# Reading the interface of a minibinder against a bacterial methyltransferase

The target is a bacterial type 11 methyltransferase, possibly a single domain of it: MNNTDRFTGKARAYAQGRPDYPSSVVGLLTRESRRENPRLADIGSGTGILSRAMLERGWTVYGVEPNDDMRKEAEKRLSAFPRFHSVAGTAERTGLPGSSVDLVTAAQSFHWFDAAAFKRECRRILSGGGKVALIWNSRVEDSPVVREEGNIHRLYCPCFYGFSGGLAKLTDSIGAFFNHRFQIFRFPNDLSYTREQYLRRMMSTSYALTEGGEERSSWLDALEKLFDRFETEGRVTVPNETVVYLGKC

The starting design is a 94-residue minibinder: GDRFELTLLSRSVEEDEDGNKTKIHRYVLVLHSDEATVALRIAVAYNEGDGSFTETTEFVDEALVEEYDDLYDKLLREYAKRARALRRAARDAQ

Predicted starting complex, target first:
């Protein structure tokens, strides 16, 4: 199973369970162009969560997504935005014209790409002076909630390799991608969930057990028990942050 | 072998139009190796207004980056190991 197929069959749950990005992250991204009609390539756009936030700020957005299910869900969710352009492409071959965008984003996705090929493609599609933003949402692993959550996933989910796809392992690749010149922005983004929201979010992850899997009910039962131990007034708060690496490639 | 040296260069505070303060700590991280001495300038900023951090890195003597790319990779990896402590220091400064 290639990396783009990890979400096959999960697009609807993913779209329904994923939080919006903090407004400060969107604010950071919108400052990267002073153009009257700024243009974004949202690489690995998924169900369009980041695309929507940028469209609401007046950007033109090319959502580049190879997975059919994810792309079709984004088209449905973003049908009201005439500036959204859905593209069946990859990070390494987007299908966009040269010098056609002012910013490239890759959220929760860079670790799956061929970094050298993606760098070449970004250089091709970016207009002069344009930047790339690599974005991760990351659990704050020091907290009791997140430690227990991780323990449950390690017990039941064979595809769980740690939160944020092992972001710490990417230091060399990110450095090379940005020619060793970049900024890192970290924004608090603690997430509050009702029981239903929590389970839906868990079912939307790349490591979630699929419907019909042998251990799925045991996994979800463990997550409900975790919710019960940590909730206050019907909601659990999960410590989280959004991290952005920003620079020219 | 390789020896790393981290030096705090300065601390400053900037204030935006709304009165929000950003506390900035600046460092140089030096790698002494048998091949060369190379260095990384680091700025770690904490924005009191929204709780965010900004980290900026810049190689000293960028002309050497291609010749000593492995050493500059080592600098970035060493910074990554120390970065959380540096963020805490910036946030907790008065």
């Amino acid at each position: 199973m290639n990396n783009t197929d990890r979400f096959t069959g999960k697009a609807r749950a993913y779209a329904q369970g994923r939080p919006d990005y903090p407004s400060s992250v969107v604010g950071l991204l919108t400052r990267e162009s002073r153009r009257e009609n700024p243009r974004l390539a949202d690489i690995g756009s998924g169900t369009g969560i980041l695309s929507r936030a940028m469209l609401e700020r007046g950007w033109t957005v090319y959502g580049v997504e190879p997975n059919d299910d994810m792309r079709k869900e984004a088209e449905k969710r973003l049908s009201a935005f005439p500036r959204f352009h859905s593209v069946a492409g990859t990070a390494e071959r987007t299908g966009l014209p040269g010098s056609s965008v002012d910013l490239v984003t890759a959220a929760q996705s860079f670790h799956w790409f061929d970094a050298a090929a993606f760098k070449r493609e970004c250089r091709r599609i970016l207009s002069g002076g344009g930047k790339v933003a690599l974005i991760w949402n990351s659990r704050v692993e020091d907290s009791p909630v997140v430690r227990e959550e991780g323990n449950i996933h390690r017990l039941y989910c064979p595809c769980f390799y740690g939160f944020s796809g092992g972001l710490a392992k990417l230091t060399d690749s990110i450095g090379a991608f940005f020619n060793h010149r970049f900024q890192i922005f970290r924004f608090p983004n603690d997430l509050s969930y009702t029981r239903e929201q929590y389970l839906r979010r868990m079912m939307s992850t790349s490591y979630a057990l699929t419907e019909g899997g042998e251990e799925r009910s045991s996994w979800l039962d463990a997550l409900e028990k975790l919710f019960d131990r940590f909730e206050t007034e019907g909601r659990v708060t999960v410590p989280n942050e959004t991290v952005v690496y920003l620079g020219k490639c | 072998g390789d020896r790393f040296e981290l030096t705090l260069l300065s601390r400053s505070v900037e204030e935006d139009e709304d009165g929000n303060k950003t506390k900035i700590h600046r460092y140089v991280l030096v790698l002494h190796s048998d091949e060369a001495t190379v260095a990384l300038r680091i700025a770690v900023a904490y924005n009191e207004g929204d709780g965010s951090f900004t980290e900026t890195t810049e190689f000293v003597d960028e002309a050497l980056v291609e010749e000593y790319d492995d050493l500059y990779d080592k600098l970035l990896r060493e910074y990554a190991k120390r970065a959380r402590a540096l963020r805490r220091a910036a946030r907790d400064a008065q």

The site centres on a target strand running from Arg181 to Pro188, along with nearby helix residues such as Leu167 and the loop residues Asp142, Thr171, Asp172 and His180. The binder pairs its fourth strand with that strand and lays its second helix alongside. Below, residues numbered above 100 belong to the target and all others to the binder.

Every structure and binding effect here is computed, not measured. Each candidate is compared with its parent, the best design so far.

## 1. F53E/R77N

The binder's Phe53 makes a backbone hydrogen bond with target Arg186, and Arg77 forms a salt bridge with Asp172. Does this candidate still hold onto the target as well as before?

Prediction: No, it holds on less well. Glu53 keeps the backbone bond but sits near target Glu241, where repulsion may hurt. Asn77 touches Thr171 and hydrogen-bonds to Asp172, while Glu58 loses its salt bridge with Arg181.

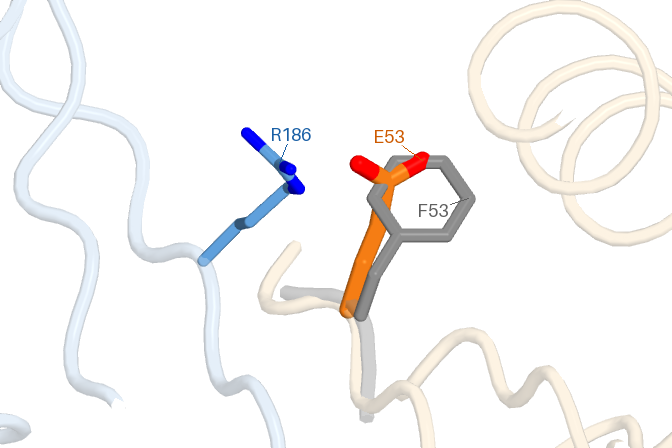
F53E beside target Arg186, with the old side chain gray, the new one orange and the target blue. The close-ups each come from a single predicted structure, whose polar contacts are dashed; a bond that most other predictions lack is treated as absent in the text.

## 2. G51N/R87K

Gly51 grazes target Arg186 and Pro188, while Arg87 rests against Arg186 despite their like charges. Does this candidate lose affinity for the target?

Prediction: Yes, much affinity is lost. No reliable bound structure emerges, so contacts cannot show which mutation is responsible.

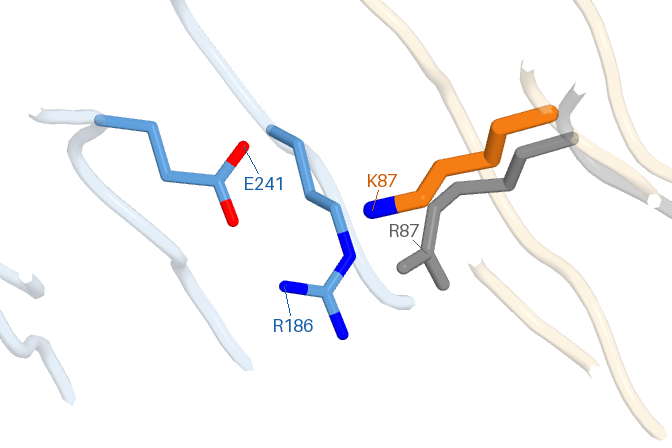
R87K with target Arg186 and Glu241.

## 3. A80L/R87K

Ala80, on the second helix, lightly touches target Thr171, and Arg87 lies against Arg186. Does binding survive A80L/R87K intact?

Prediction: No, it weakens sharply. The binder cannot be placed with confidence. Sharing R87K with the previous candidate casts suspicion on lysine, though leucine's bulk could also matter.

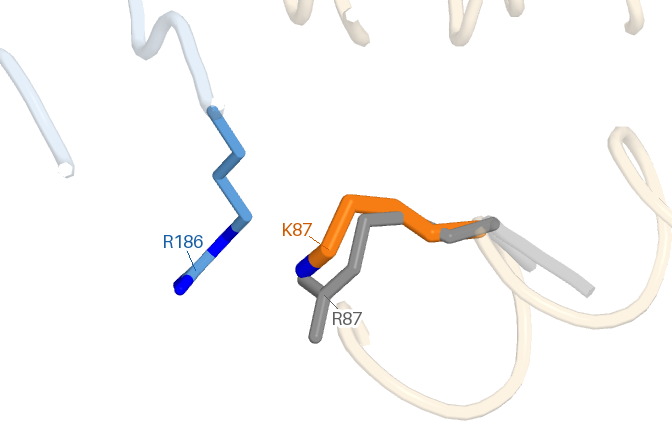
R87K with target Arg186.

## 4. E55D/D73L

Glu55 packs against target Ile184, hydrogen-bonds to its backbone and forms a salt bridge with Arg186. Asp73 sits near the likewise negative Asp172. True or false: E55D/D73L makes a weaker binder.

Prediction: True, it becomes far weaker. Its placement is uncertain. The shorter aspartate may fail to reach Arg186, but the leucine's effect cannot be separated out.

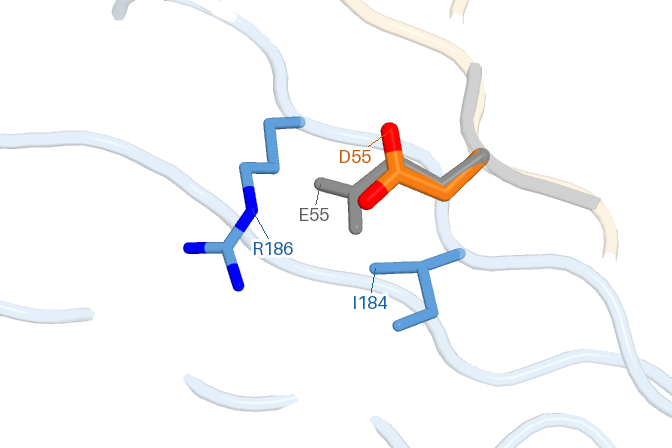
E55D laid onto the parent's pose, with target Ile184 and Arg186.

## 5. T57I/D73A

Thr57, on the pairing strand, only brushes target His180, Arg181 and Phe182, and Asp73 faces Asp172. Does this candidate hold onto the target as well as its parent?

Prediction: Yes, and far better. Ile57 packs against Phe182 and bonds to its backbone, extending the strand pairing. Ala73 hardly touches Asp172, and Asp69 gains a hydrogen bond to His180. Hydrophobic packing and relief of charge repulsion may both contribute. This candidate becomes the parent.

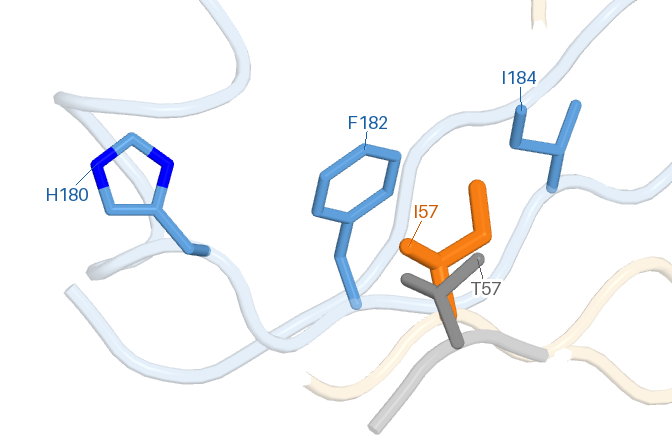
T57I with target His180, Phe182 and Ile184.

## 6. E55M/R77N

Glu55 and Arg77 form salt bridges with target Arg186 and Asp172, respectively. Does E55M/R77N cost affinity?

Prediction: Yes, a great deal. Met55 keeps the backbone bond and lies against Ile184 and Arg186, while Asn77 only skims Thr171 and Asp172. Both salt bridges disappear, as does Asp69's bond to His180, and new packing by Val65, Leu76 and Tyr79 does not compensate. A plausible cause is that neutral methionine cannot balance Arg186's charge.

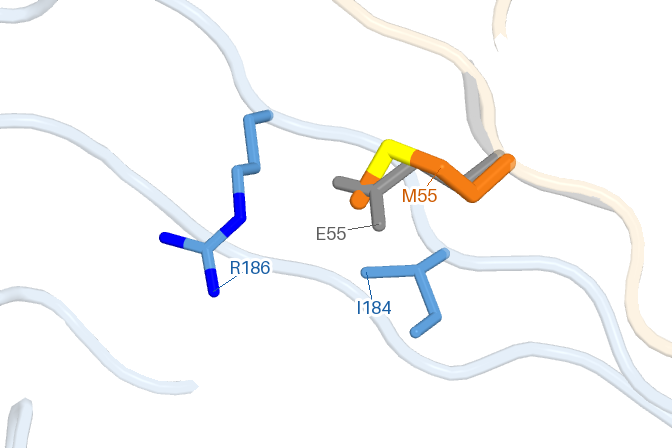
E55M with target Ile184 and Arg186.

## 7. E55M/V65Q

Glu55 engages target Ile184 and Arg186, while Val65, on the first helix, just reaches His180. Does binding survive these mutations intact?

Prediction: No, it weakens greatly. There is no dependable pose to inspect, but a second loss with E55M suggests that the glutamate matters.

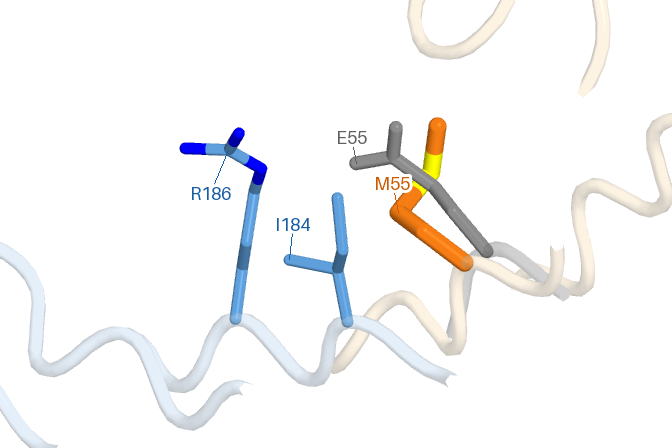
E55M superimposed on the parent's pose, with target Ile184 and Arg186.

## 8. F53M/R87A

Both original residues meet target Arg186, Phe53 through its backbone and Arg87 by packing. True or false: F53M/R87A weakens the binder.

Prediction: True, it becomes much weaker. Met53 retains the backbone bond, but Ala87 makes no lasting contact. Asp69 loses its bond to His180 and Arg84 its salt bridge with Asp142. Arginines can stack their flat charged groups, which might explain why candidates with alanine or lysine at 87 fare poorly, although neither mutation appears alone.

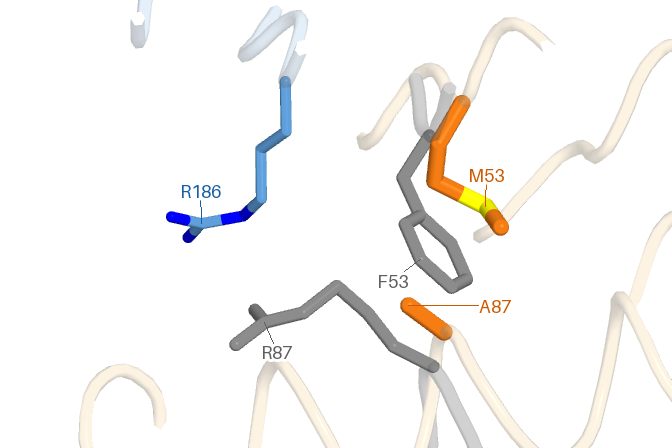
F53M and R87A with target Arg186.

## 9. G51N/I57V

Gly51 lies at the edge of target Pro188, and Ile57 meets Phe182 through both backbone and side chain. Does this candidate still hold on as well as before?

Prediction: Yes, about as well. Val57 preserves both interactions, suggesting that a smaller branched hydrophobic residue suffices. Asn51 remains peripheral, and its tolerance here points further toward R87K as the trouble in candidate 2. The parent stays.

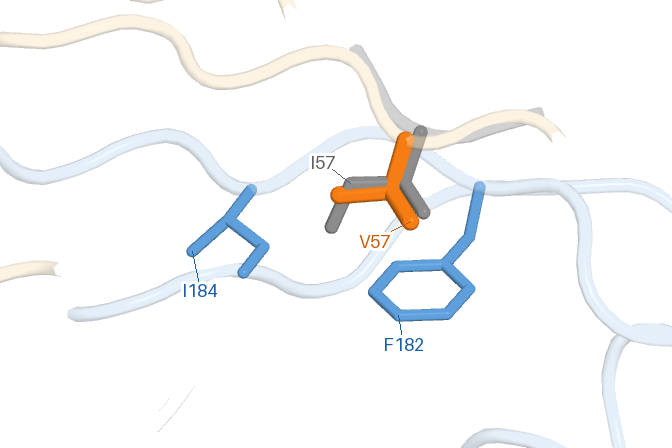
I57V with target Phe182 and Ile184.

## 10. E55W/D69L

Glu55 pairs its charge with target Arg186, and Asp69 hydrogen-bonds to His180. Does this candidate lose affinity?

Prediction: Yes, the loss is large. No convincing complex forms in the model. Bulky, uncharged tryptophan probably cannot stand in for glutamate, though D69L may contribute.

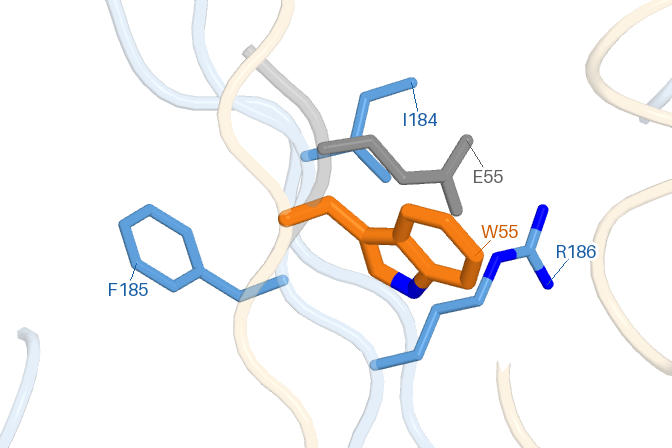
E55W with target Ile184, Phe185 and Arg186.

## 11. R77T/R84P

On the second helix, Arg77 and Arg84 form salt bridges with target Asp172 and Asp142, respectively. Does binding survive R77T/R84P intact?

Prediction: Yes, and it improves. Thr77 grazes Thr171 and Pro84 rests on Asp142, with both salt bridges gone. Phe59 gains packing against Gly175 and a backbone bond to His180, and Val65 settles against His180. Asp69's bond to His180 and Leu76's contact with Phe182 are lost.

Proline often disturbs a helix, so the binder may reseat in a way that lengthens the strand pairing. Neither mutation can take sole credit, and both pass into the new parent.

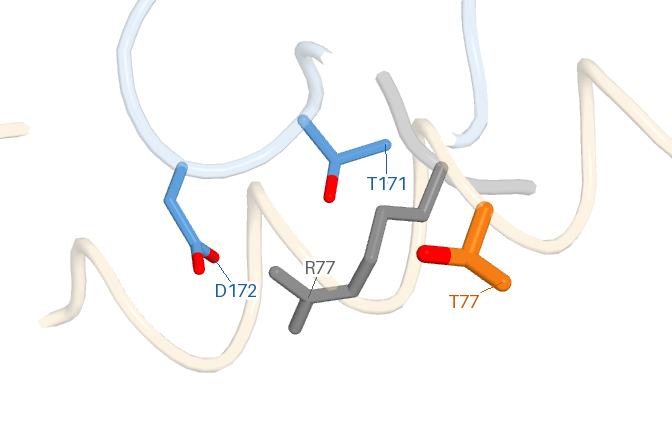
R77T with target Thr171 and Asp172.

## 12. G51I/Y79S

Gly51 scarcely reaches target Pro188, whereas Tyr79 packs against Leu167. True or false: G51I/Y79S makes a weaker binder.

Prediction: True, by a wide margin. Ile51 stays peripheral, and Ser79 has no stable contact. Phe59 loses its hold on Gly175 and its backbone bond to His180, and Ala80 leaves Ala168, although Glu62 gains a salt bridge with Arg181. Removing the tyrosine ring likely loosens the hydrophobic packing that seats the helix.

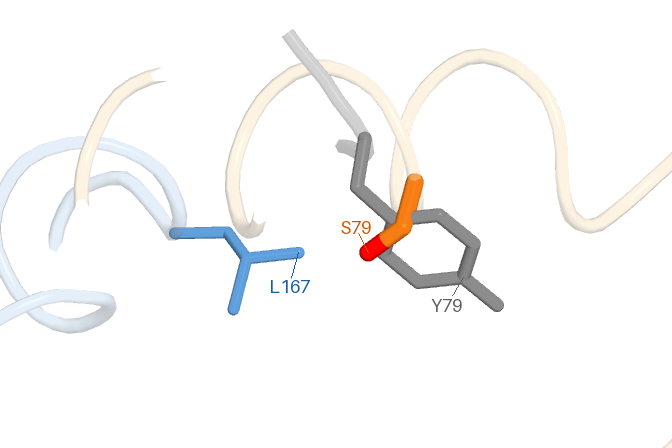
Y79S with target Leu167.

## 13. F53Y/F59Y

Phe53 lies against target Arg186 and Phe59 against Gly175 and His180, each also making a backbone bond. Does this candidate hold onto the target as well as before?

Prediction: Yes, about equally well. Both tyrosines keep those contacts, and Leu76 adds packing with Leu167 and Phe182. The rings seem to do the same work with or without a hydroxyl. The parent is retained.

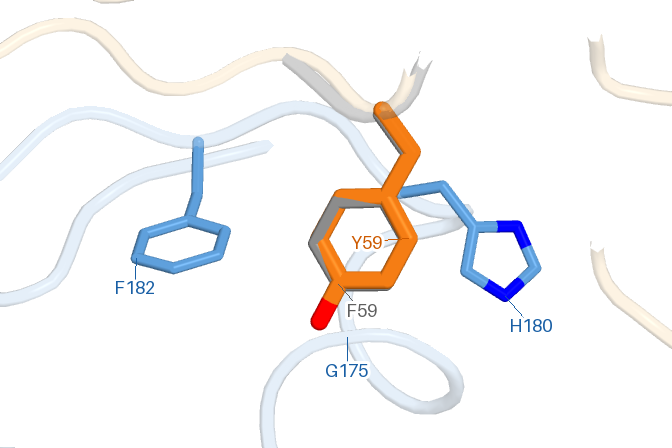
F59Y with target Gly175, His180 and Phe182.

## 14. S52D/I57F

Ser52 touches target Phe187, and Ile57 nestles against Phe182 and Ile184. Does S52D/I57F cost affinity?

Prediction: Yes, affinity drops steeply. Without a trustworthy pose, the cause is uncertain. Phenylalanine may crowd a space that suits isoleucine and valine, or aspartate may sit poorly against Phe187.

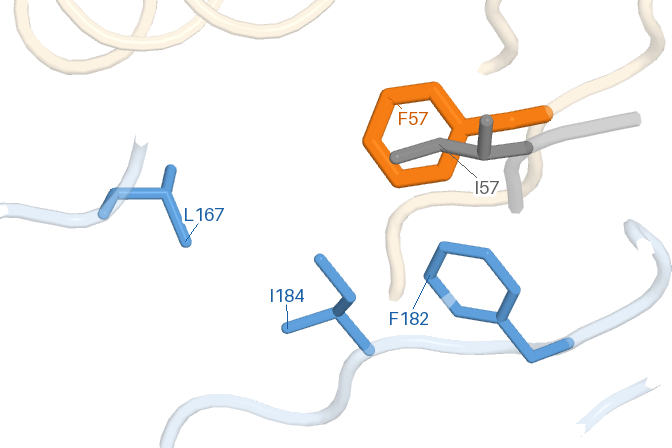
I57F with target Leu167, Phe182 and Ile184.

## 15. A73E/A80Q

Ala73 fits against target Thr171, and Ala80 against Leu167 and Ala168. Does binding come through these mutations intact?

Prediction: No, it weakens. Glu73 only brushes Asp172, Gln80 makes glancing contact with Ile184, Arg186 and Tyr245, and Tyr79 loses Leu167. Longer polar side chains probably keep the helix from lying close, and an acid near Asp172 may add repulsion.

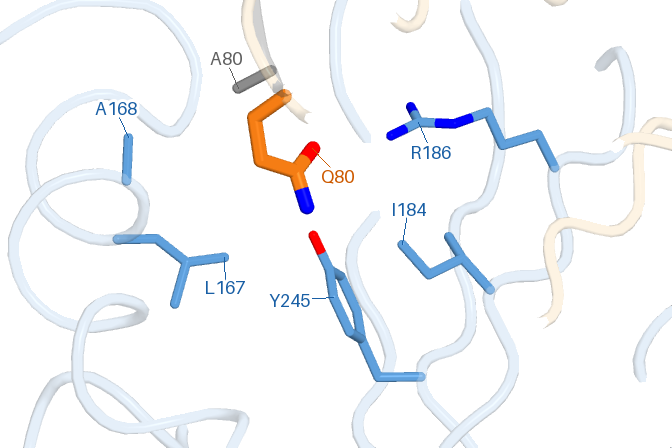
A80Q with target Leu167, Ala168, Ile184, Arg186 and Tyr245.

## 16. S52Y/P84K

Ser52 rests on target Phe187, and Pro84 on Asp142. True or false: S52Y/P84K weakens the binder.

Prediction: True, it becomes weaker. Tyr52 reaches both Phe185 and Phe187, and Lys84 forms a salt bridge with Asp142. However, Ile57 loses Ile184, and Tyr79 and Ala80 lose Leu167. That hydrophobic packing appears to be worth more than the added contacts.

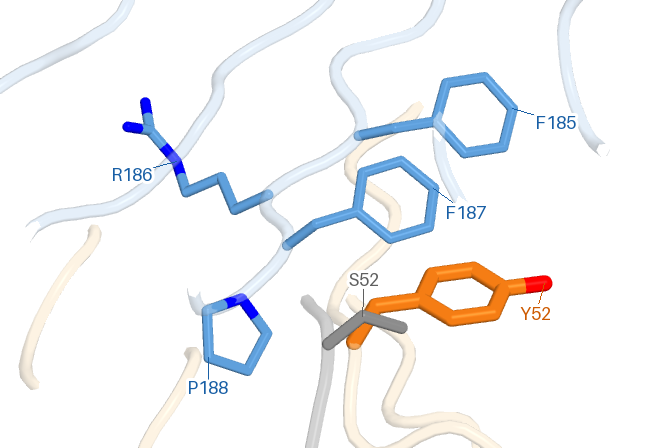
S52Y with target Phe185, Arg186, Phe187 and Pro188.

## What this target wants

The best design is candidate 11, which carries T57I/D73A/R77T/R84P. Its interface is modelled with confidence, and it is predicted to bind far better than the start.

Its sequence is: GDRFELTLLSRSVEEDEDGNKTKIHRYVLVLHSDEATVALRIAVAYNEGDGSFTETIEFVDEALVEEYDDLYAKLLTEYAKRAPALRRAARDAQ

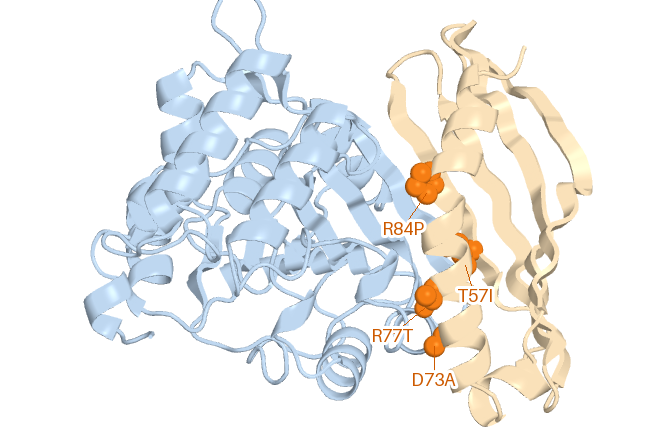
The final complex, with the target pale blue, the binder pale orange and side chains that differ from the start as orange spheres.

The predictions favor a binder strand whose backbone pairs through positions 53, 55, 57 and 59 with target Arg186, Ile184, Phe182 and His180. Along it they favor phenylalanine or tyrosine at 53 and 59, glutamate at 55 to meet Arg186, and isoleucine or valine at 57 against Phe182.

On the second helix, they favor small alanines at 73 and 80, tyrosine at 79 against target Leu167, and arginine at 87 against Arg186. Threonine at 77 and proline at 84, taken together, are preferred over salt-bridging arginines.

Because the mutations come in pairs, each single-position preference is an inference. With that caution, the predictions argue against replacing Glu55 or Arg87, shrinking Tyr79, adding bulk at 57 or 80, and placing acids at 53 or 73. An extra salt bridge is not expected to help if it costs strand pairing or close hydrophobic packing.